Client: The target is probable prefoldin subunit 6: MEELQKKMQSEVDAYKQLQRDYHKALISRQQLDGQLNENSTVKEELSLLKPGNEVFKLIGPVLIKQDLEEARQNVNKRIEFITNELKRTETLIADLDSKQEKHRETLDKLQQMFQQAHQKSALKA

The starting minibinder is: SPPSPIIVRVKIVGGKPEVVEASPGVRVFVLRNIDDDDDDDDDDDEEERALRSFQIIIITVPQ

Modelled complex:
Amino acid sequence: MEELQKKMQSEVDAYKQLQRDYHKALISRQQLDGQLNENSTVKEELSLLKPGNEVFKLIGPVLIKQDLEEARQNVNKRIEFITNELKRTETLIADLDSKQEKHRETLDKLQQMFQQAHQKSALKA
Amino acid sequence: SPPSPIIVRVKIVGGKPEVVEASPGVRVFVLRNIDDDDDDDDDDDEEERALRSFQIIIITVPQ
């Protein structure tokens, strides 16, 4: 009885930790999706530039003109990095989802065992 | 013809740079830095930290 309650509490704690990790991963994915959209928009704008267009980066109070090809390369590198991070985050979400399901099943089993032990004790009374 | 000055005014709101004013014919983009996981900058003020965490790109468009 005491060992069963201890096991249930340990499993509940693990499940709660997985839920927190899952929530954090969802927030991360949302942030990365936003970053991808922002960088993709800049990539599209850079692809449409004509000879009269200029690109600047704000450094402190000063605008510094950027080489167009370097700006394009930098945005492409950022998009590649964000895309790879999204893939990693999706894999993490899938793994956490699977682990949560397994822990829920274990908790359900432990709860049944606890109820049966309770009924057995009550009948002996 | 001489180039017109570019004016962009930025204000920090909630730790993020926001554009308050921009010259006509200018597009401004605020991008979060991807490798800026610098959370140990204990001495910096809020405005300086926000400016380091974001990149601001300005693109002129022809009339």

Consultant: Every structure and effect here comes from a computer model's assessment of the interface, not from measurement.

Client: Round 1 gives the binder methionine in place of Phe29, tyrosine in place of Val30 and glutamine in place of Ile56. Phe29 lies against the target's helical Thr41, Val42 and Glu45, Val30 grazes its Glu38, and Ile56 pairs backbones with its Leu58. What happens?

Consultant: The design ranks worse, so the start remains the baseline. The binder cannot be placed reliably. Lost hydrophobic packing is a possible cause, though no single edit can be blamed.

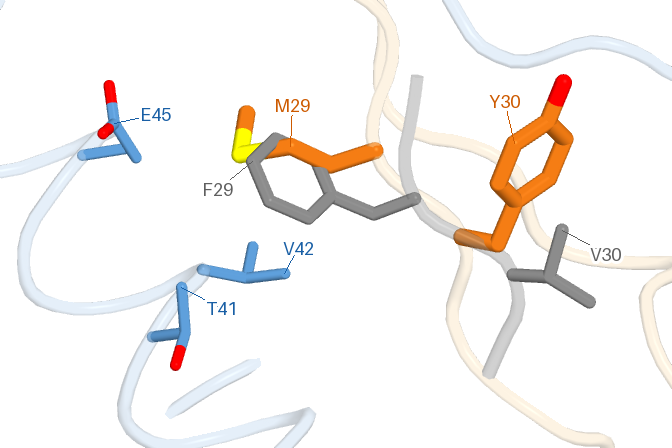
Methionine in place of Phe29 and tyrosine in place of Val30, with old side chains gray, new ones orange and target Thr41, Val42 and Glu45 blue. The close-ups each come from a single predicted structure, whose polar contacts are dashed; only those that persist from model to model count as bonds in the text.

Client: Round 2 puts valine in place of Ile58, which pairs backbones with target Phe56 and touches target Leu63.

Consultant: This is predicted to strengthen binding and becomes the baseline. Both contacts survive, while binder Val10 gains target Leu58 and binder Ile59 gains target Leu46. A smaller side chain that still favors a strand may let the chains settle closer.

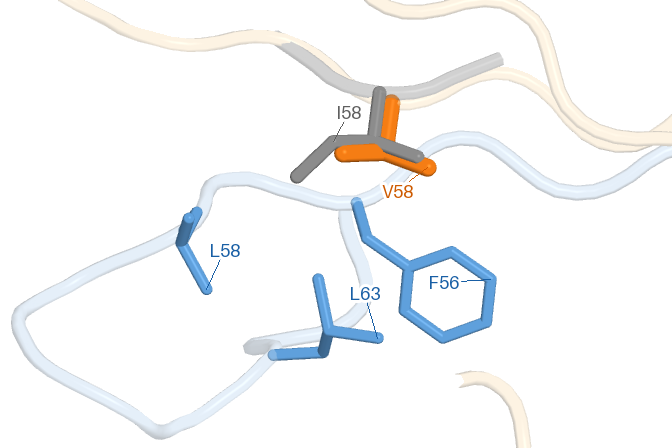
Valine in place of Ile58, with target Phe56, Leu58 and Leu63.

Client: Round 3 has phenylalanine in place of Leu31, glutamate in place of Ile34 and methionine in place of Ile57. On the target, Leu31 meets Glu38, Asn39 and Val42; Ile34 meets Arg78, Phe81 and Ile82; and Ile57 skims Val55 through Lys57.

Consultant: It ranks far worse, with no dependable binding arrangement. The ring may crowd the helix, or the charge may suit the hydrophobic patch poorly.

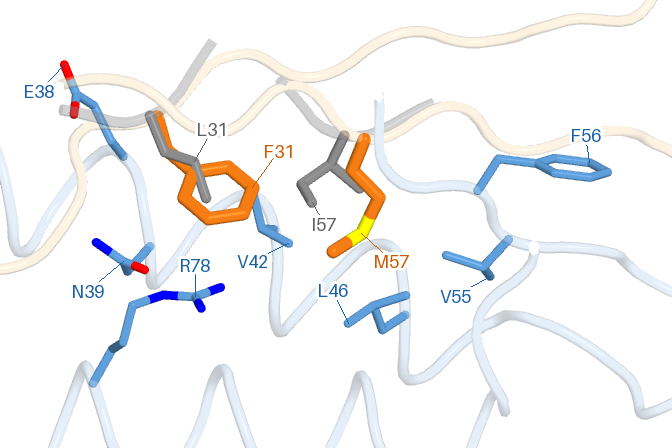
Phenylalanine in place of Leu31 and methionine in place of Ile57, with target Glu38, Asn39, Val42 and Val55.

Client: Round 4 revisits three residues resting on the target's helices: lysine in place of Phe29, and tyrosine in place of both Leu31 and Ile34.

Consultant: Affinity is expected to fall sharply, and the binder's position is again uncertain. This round and the previous one share an aromatic residue at 31, which suggests limited room without proving it.

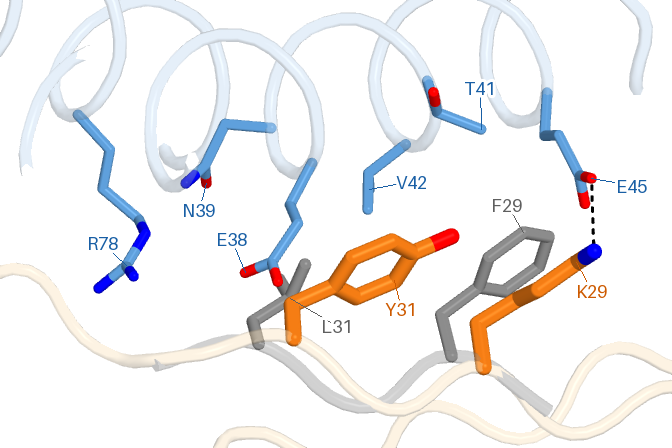
Tyrosine in place of Leu31 and lysine in place of Phe29, with target Glu38, Val42 and Glu45.

Client: Round 5 tries arginine in place of Val8, aspartate in place of Asn33 and valine in place of Ile59. Val8 brushes target Leu58, Asn33 brushes target Arg78, and Ile59 nestles against target Leu46, Leu49 and Val55.

Consultant: Together they are predicted to weaken binding greatly, leaving no trustworthy contacts. Shortening Ile59 may underfill a hydrophobic patch, but the new charges could also matter.

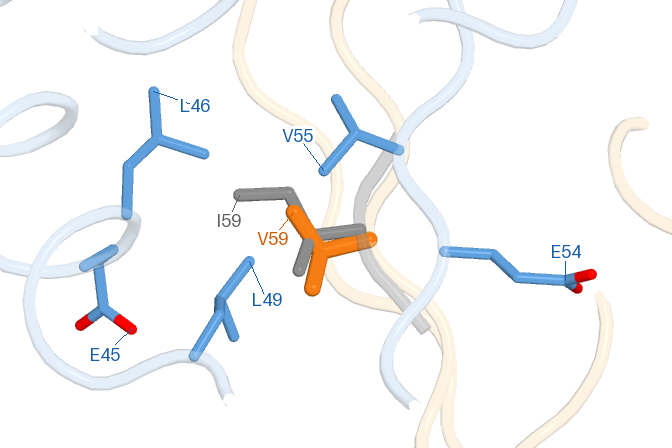
Valine in place of Ile59, with target Leu46, Leu49 and Val55.

Client: What about round 6, tryptophan in place of Thr60? The threonine hydrogen-bonds to the backbone of target Glu54 and leans on target Phe56.

Consultant: That ranks better and is carried forward. Trp60 keeps the backbone pairing and lies against Glu54. Binder Val61 takes over from Pro62 at target Asn53, while binder Ile59 loses target Val55. The broad ring probably adds useful surface at the strand's end.

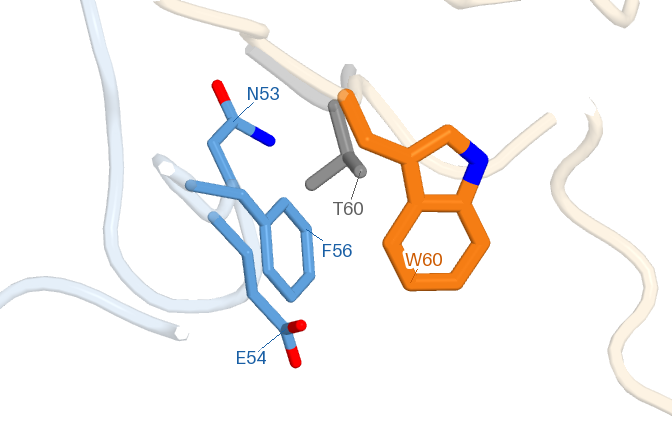
Tryptophan in place of Thr60, with target Asn53, Glu54 and Phe56.

Client: Round 7 brings proline in place of Ile34, the loop residue on target Arg78, Phe81 and Ile82, and methionine in place of Gln55, which touches target Lys57.

Consultant: The pair is expected to enhance affinity, and both join the baseline. Pro34 retains only Phe81, Met55 reaches both Lys57 and Arg78, and binder Asn33 gains a hydrogen bond to Arg78. Proline may steady the loop, and methionine suits the greasy stems of lysine and arginine, but their effects cannot be separated.

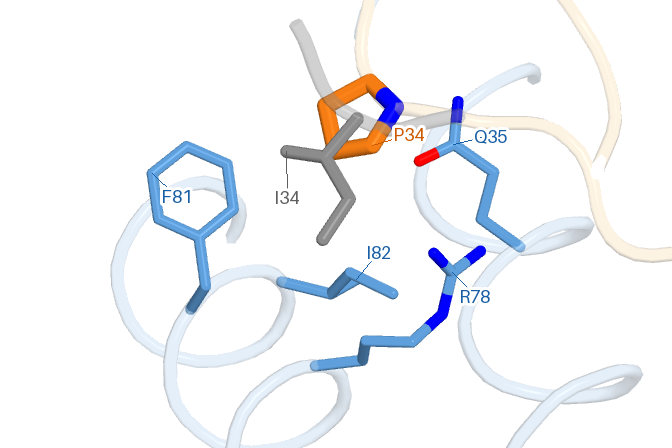
Proline in place of Ile34, with target Arg78, Phe81 and Ile82.

Client: Round 8 puts valine in place of Ile56, the strand partner of target Leu58.

Consultant: The ranking hardly moves, so Ile56 stays. Valine preserves the backbone bond and the packing, suggesting the extra carbon adds little.

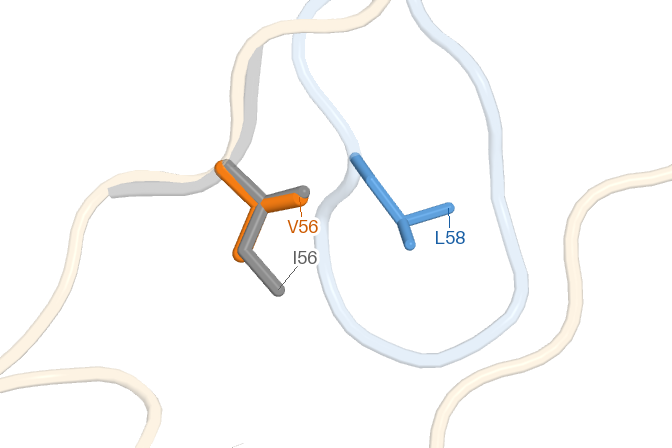
Valine in place of Ile56, with target Leu58.

Client: And round 9, valine in place of Leu51, a binder helix residue just reaching target Gly60?

Consultant: Predicted binding is much the same, and the baseline stands. Val51 makes no lasting contact, as fits a peripheral position.

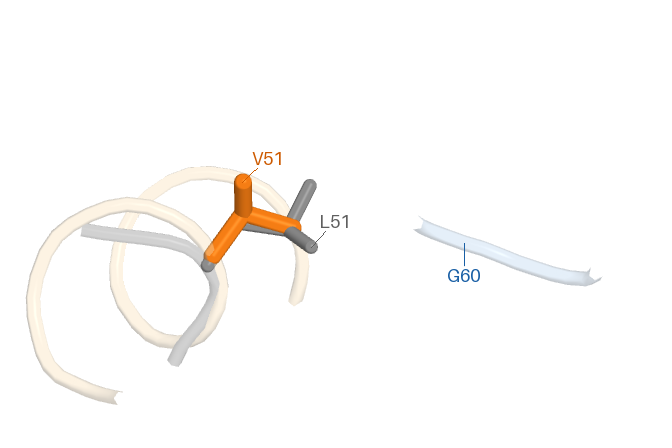
Valine in place of Leu51, with target Gly60.

Client: Round 10 has serine in place of Val8, histidine in place of Arg32 and tryptophan in place of Asn33. Val8 now touches target Leu63. Arg32 rests on target Gln35, its backbone bonding to target Glu38 and Arg78, and Asn33 also bonds to Arg78.

Consultant: This ranks far worse. Ser8 leaves Leu63, His32 engages only Glu38, and Trp33 lies on Arg78 with a backbone bond to Gln35. The new contacts apparently fail to repay the lost hydrophobic contact and hydrogen bonds to Arg78.

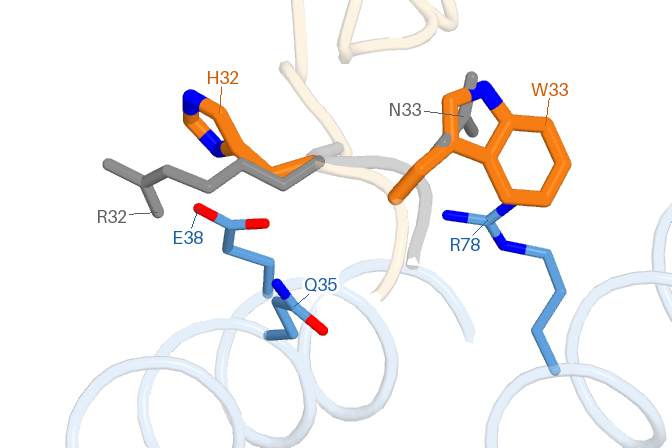
Histidine in place of Arg32 and tryptophan in place of Asn33, with target Gln35, Glu38 and Arg78.

Client: Round 11 is valine in place of Leu31, which spans target Glu38, Asn39 and Val42.

Consultant: Expected affinity is about level, and Leu31 remains. Valine touches only Glu38, so the fuller packing seems dispensable.

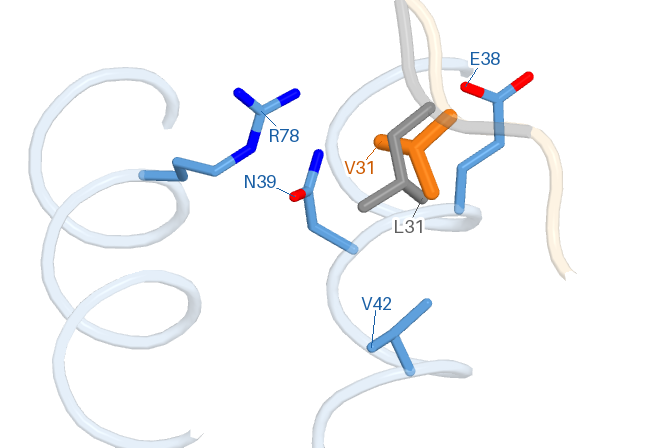
Valine in place of Leu31, with target Glu38, Asn39 and Val42.

Client: Round 12 uses tyrosine in place of Arg27, which forms a salt bridge with target Glu45, and tryptophan in place of Arg32, which contacts target Gln35, Glu38 and Arg78.

Consultant: Much weaker binding is predicted, with no reliable placement. Removing positive charges beside an acidic helix is a plausible cause, as is the added bulk.

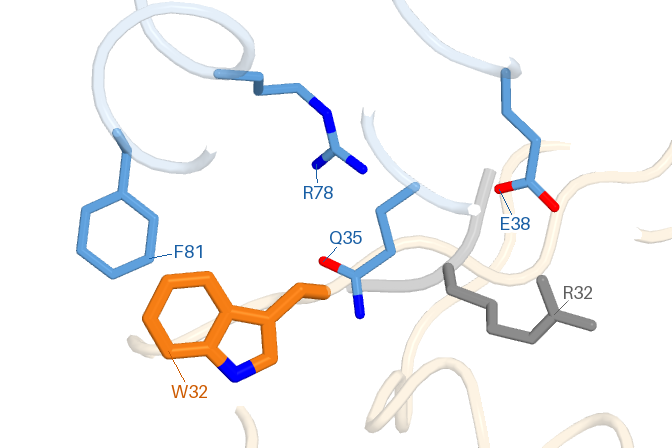
Tryptophan in place of Arg32, overlaid on the earlier design's pose, with target Gln35, Glu38, Arg78 and Phe81.

Client: Round 13 puts leucine in place of Asn33, the hydrogen-bond partner of target Arg78.

Consultant: It ranks about the same and is not kept. That bond disappears, and binder Leu31 loses target Asn39, so neither contact looks essential.

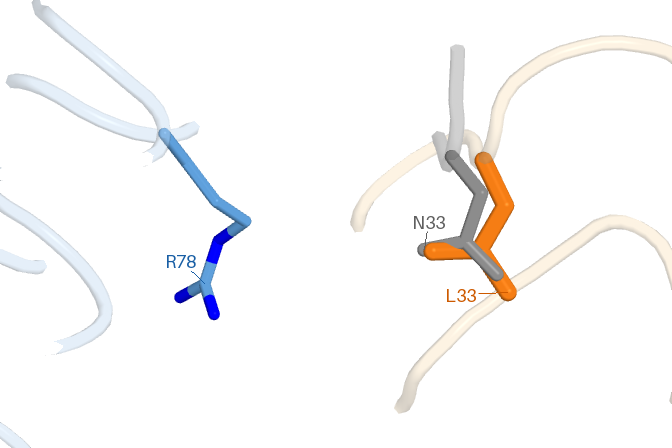
Leucine in place of Asn33, with target Arg78.

Client: Round 14 combines alanine in place of Pro17, asparagine in place of Met55 and proline in place of Val58. Pro17 has no regular target partner, Met55 meets target Lys57 and Arg78, and Val58 pairs with target Phe56 and touches target Leu63.

Consultant: These are expected to reduce affinity substantially, and no clear pose emerges. Proline lacks the amide hydrogen used in strand pairing, making Pro58 the leading suspect, though it is not tested alone.

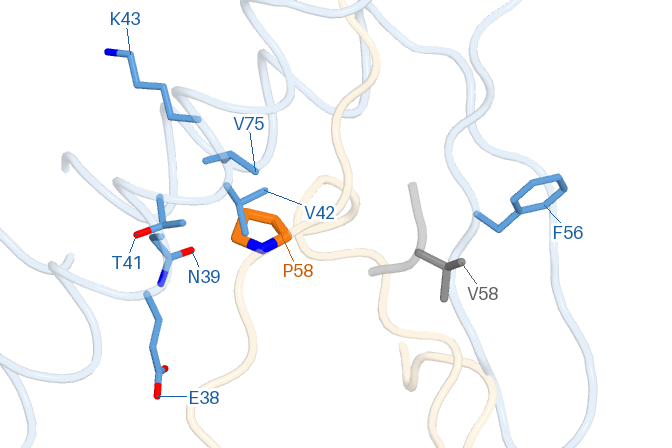
Proline in place of Val58, overlaid on the earlier design's pose, with target residues including Val42 and Phe56.

Client: Round 15 tries alanine in place of Val30, which only grazes target Glu38.

Consultant: There is no appreciable change in rank, so the baseline holds. Alanine grazes Glu38 too, and binder Arg32 loses its backbone bond there, apparently at little cost.

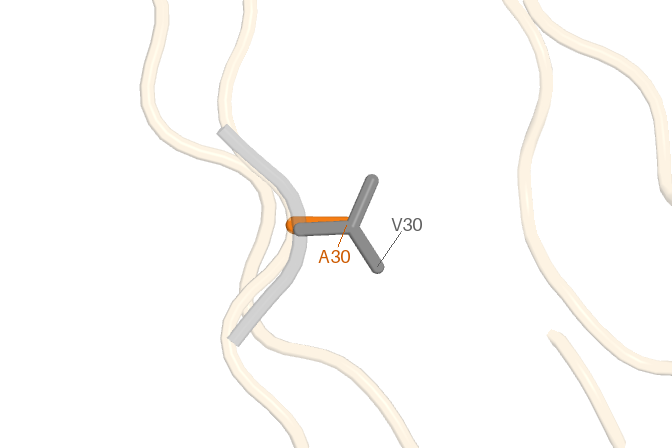
Alanine in place of Val30, with no target residue near enough to draw.

Client: Round 16 places asparagine in place of Phe29, the ring over target Thr41, Val42 and Glu45.

Consultant: Predicted affinity holds steady, and Phe29 stays. Asn29 touches Val42 and hydrogen-bonds to Glu45, which binder Ile59 now also reaches. These contacts may offset the missing ring.

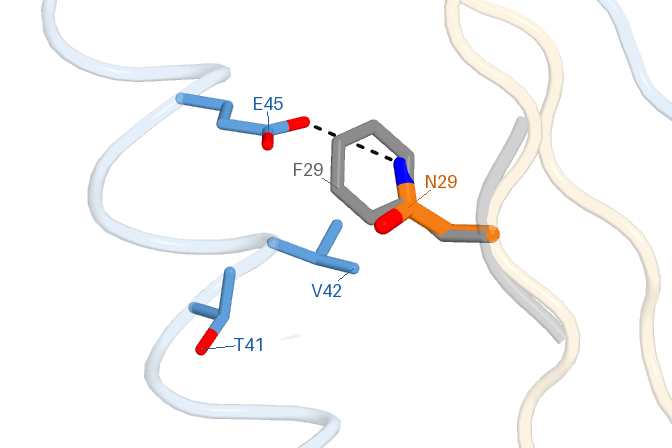
Asparagine in place of Phe29, with target Thr41, Val42 and Glu45.

Client: Round 17 has threonine in place of Leu31, tyrosine in place of Ile56 and leucine in place of Val61. The old residues touch the target's helix around Asn39, its Leu58 and its Asn53, respectively.

Consultant: The design ranks far worse. Thr31 hydrogen-bonds to target Glu38 and Asn39, the other two keep their partners, and binder Val10 loses target Leu58. The contacts do not readily explain so large a drop.

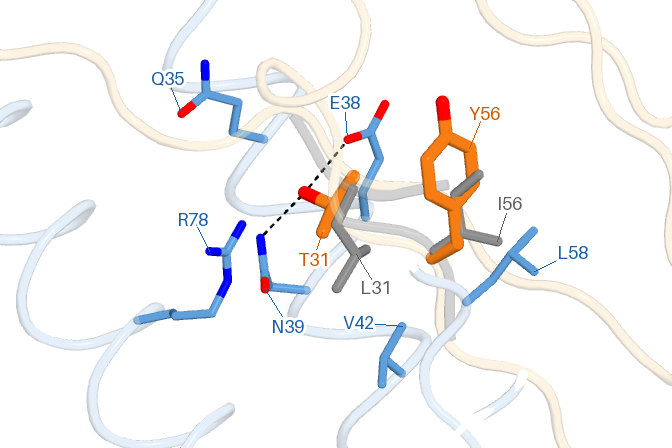
Threonine in place of Leu31 and tyrosine in place of Ile56, with target Glu38, Asn39 and Leu58.

Client: Round 18 offers lysine in place of Arg27, which bridges to target Glu45, and tyrosine in place of Val61, which rests on target Asn53.

Consultant: It roughly ties the baseline, and neither edit is adopted. Lys27 keeps the salt bridge, suggesting either positive residue serves. Tyr61 hydrogen-bonds to Glu45 and touches target Leu49 and Asn53, with no net gain for the pair.

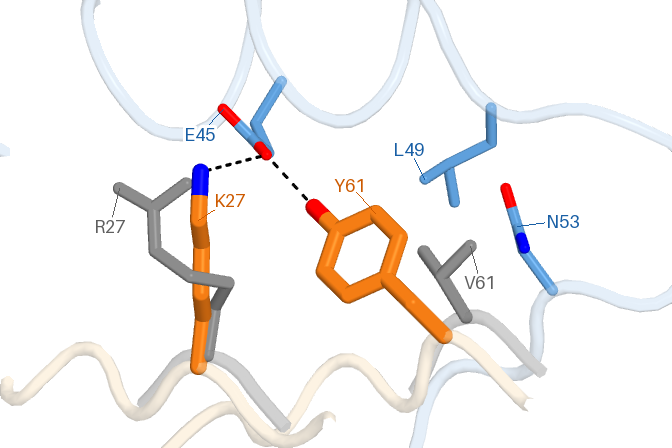
Tyrosine in place of Val61 and lysine in place of Arg27, with target Glu45, Leu49 and Asn53.

Client: Round 19 brings aspartate in place of Gly14, phenylalanine in place of Val30 and threonine in place of Val61. Gly14 has no stable contact, Val30 skims target Glu38, and Val61 touches target Asn53.

Consultant: The combination is predicted to strengthen binding and becomes the baseline. Thr61 and the backbone of binder Trp60 both hydrogen-bond to Asn53, while Asp14 and Phe30 gain no contacts. A better polar match to that target loop is plausible, but threonine cannot take sole credit.

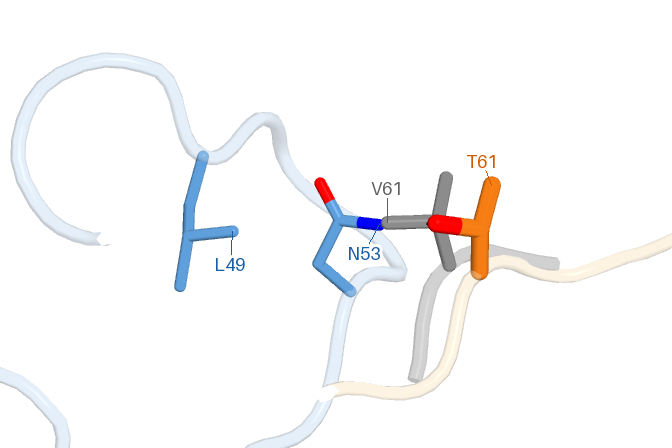
Threonine in place of Val61, with target Leu49 and Asn53.

Client: Which design is best overall?

Consultant: The one from round 19, which ranks far better than the start and has a confidently predicted interface. It carries Asp14, Phe30, Pro34, Met55, Val58, Trp60 and Thr61: SPPSPIIVRVKIVDGKPEVVEASPGVRVFFLRNPDDDDDDDDDDDEEERALRSFMIIVIWTPQ

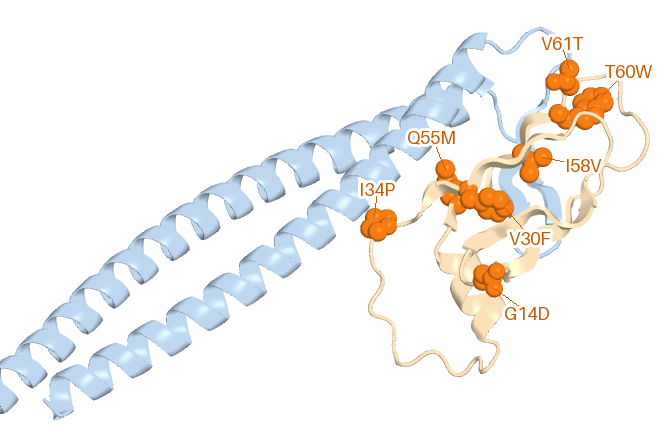
The final complex, with the target pale blue, the binder pale orange and side chains that differ from the start as orange spheres.

Client: What does this target want from a binder?

Consultant: The predictions favor a binder strand whose positions 56, 58 and 60 pair with the backbones of target Leu58, Phe56 and Glu54. They prefer isoleucine or valine at 56, valine at 58 and tryptophan at 60. Nonpolar binder residues at 6, 8, 10 and 59 cover target Phe56, Leu63, Leu58 and Leu49. Binder Pro34, Met55 and a hydrogen-bonding Thr61 are favored too, though only tested in combinations.

Along the target's acidic helix, the favored binders keep positive charges at 27 and 32 for target Glu45 and Glu38, leucine or valine at 31, and phenylalanine or asparagine at 29. Binder positions 30, 33 and 51 tolerate some change.

The predictions caution against proline in the pairing strand, aromatic or polar residues at 31, polar residues at 8, and rings replacing both positive charges. Each of those warnings is an inference from edits made together.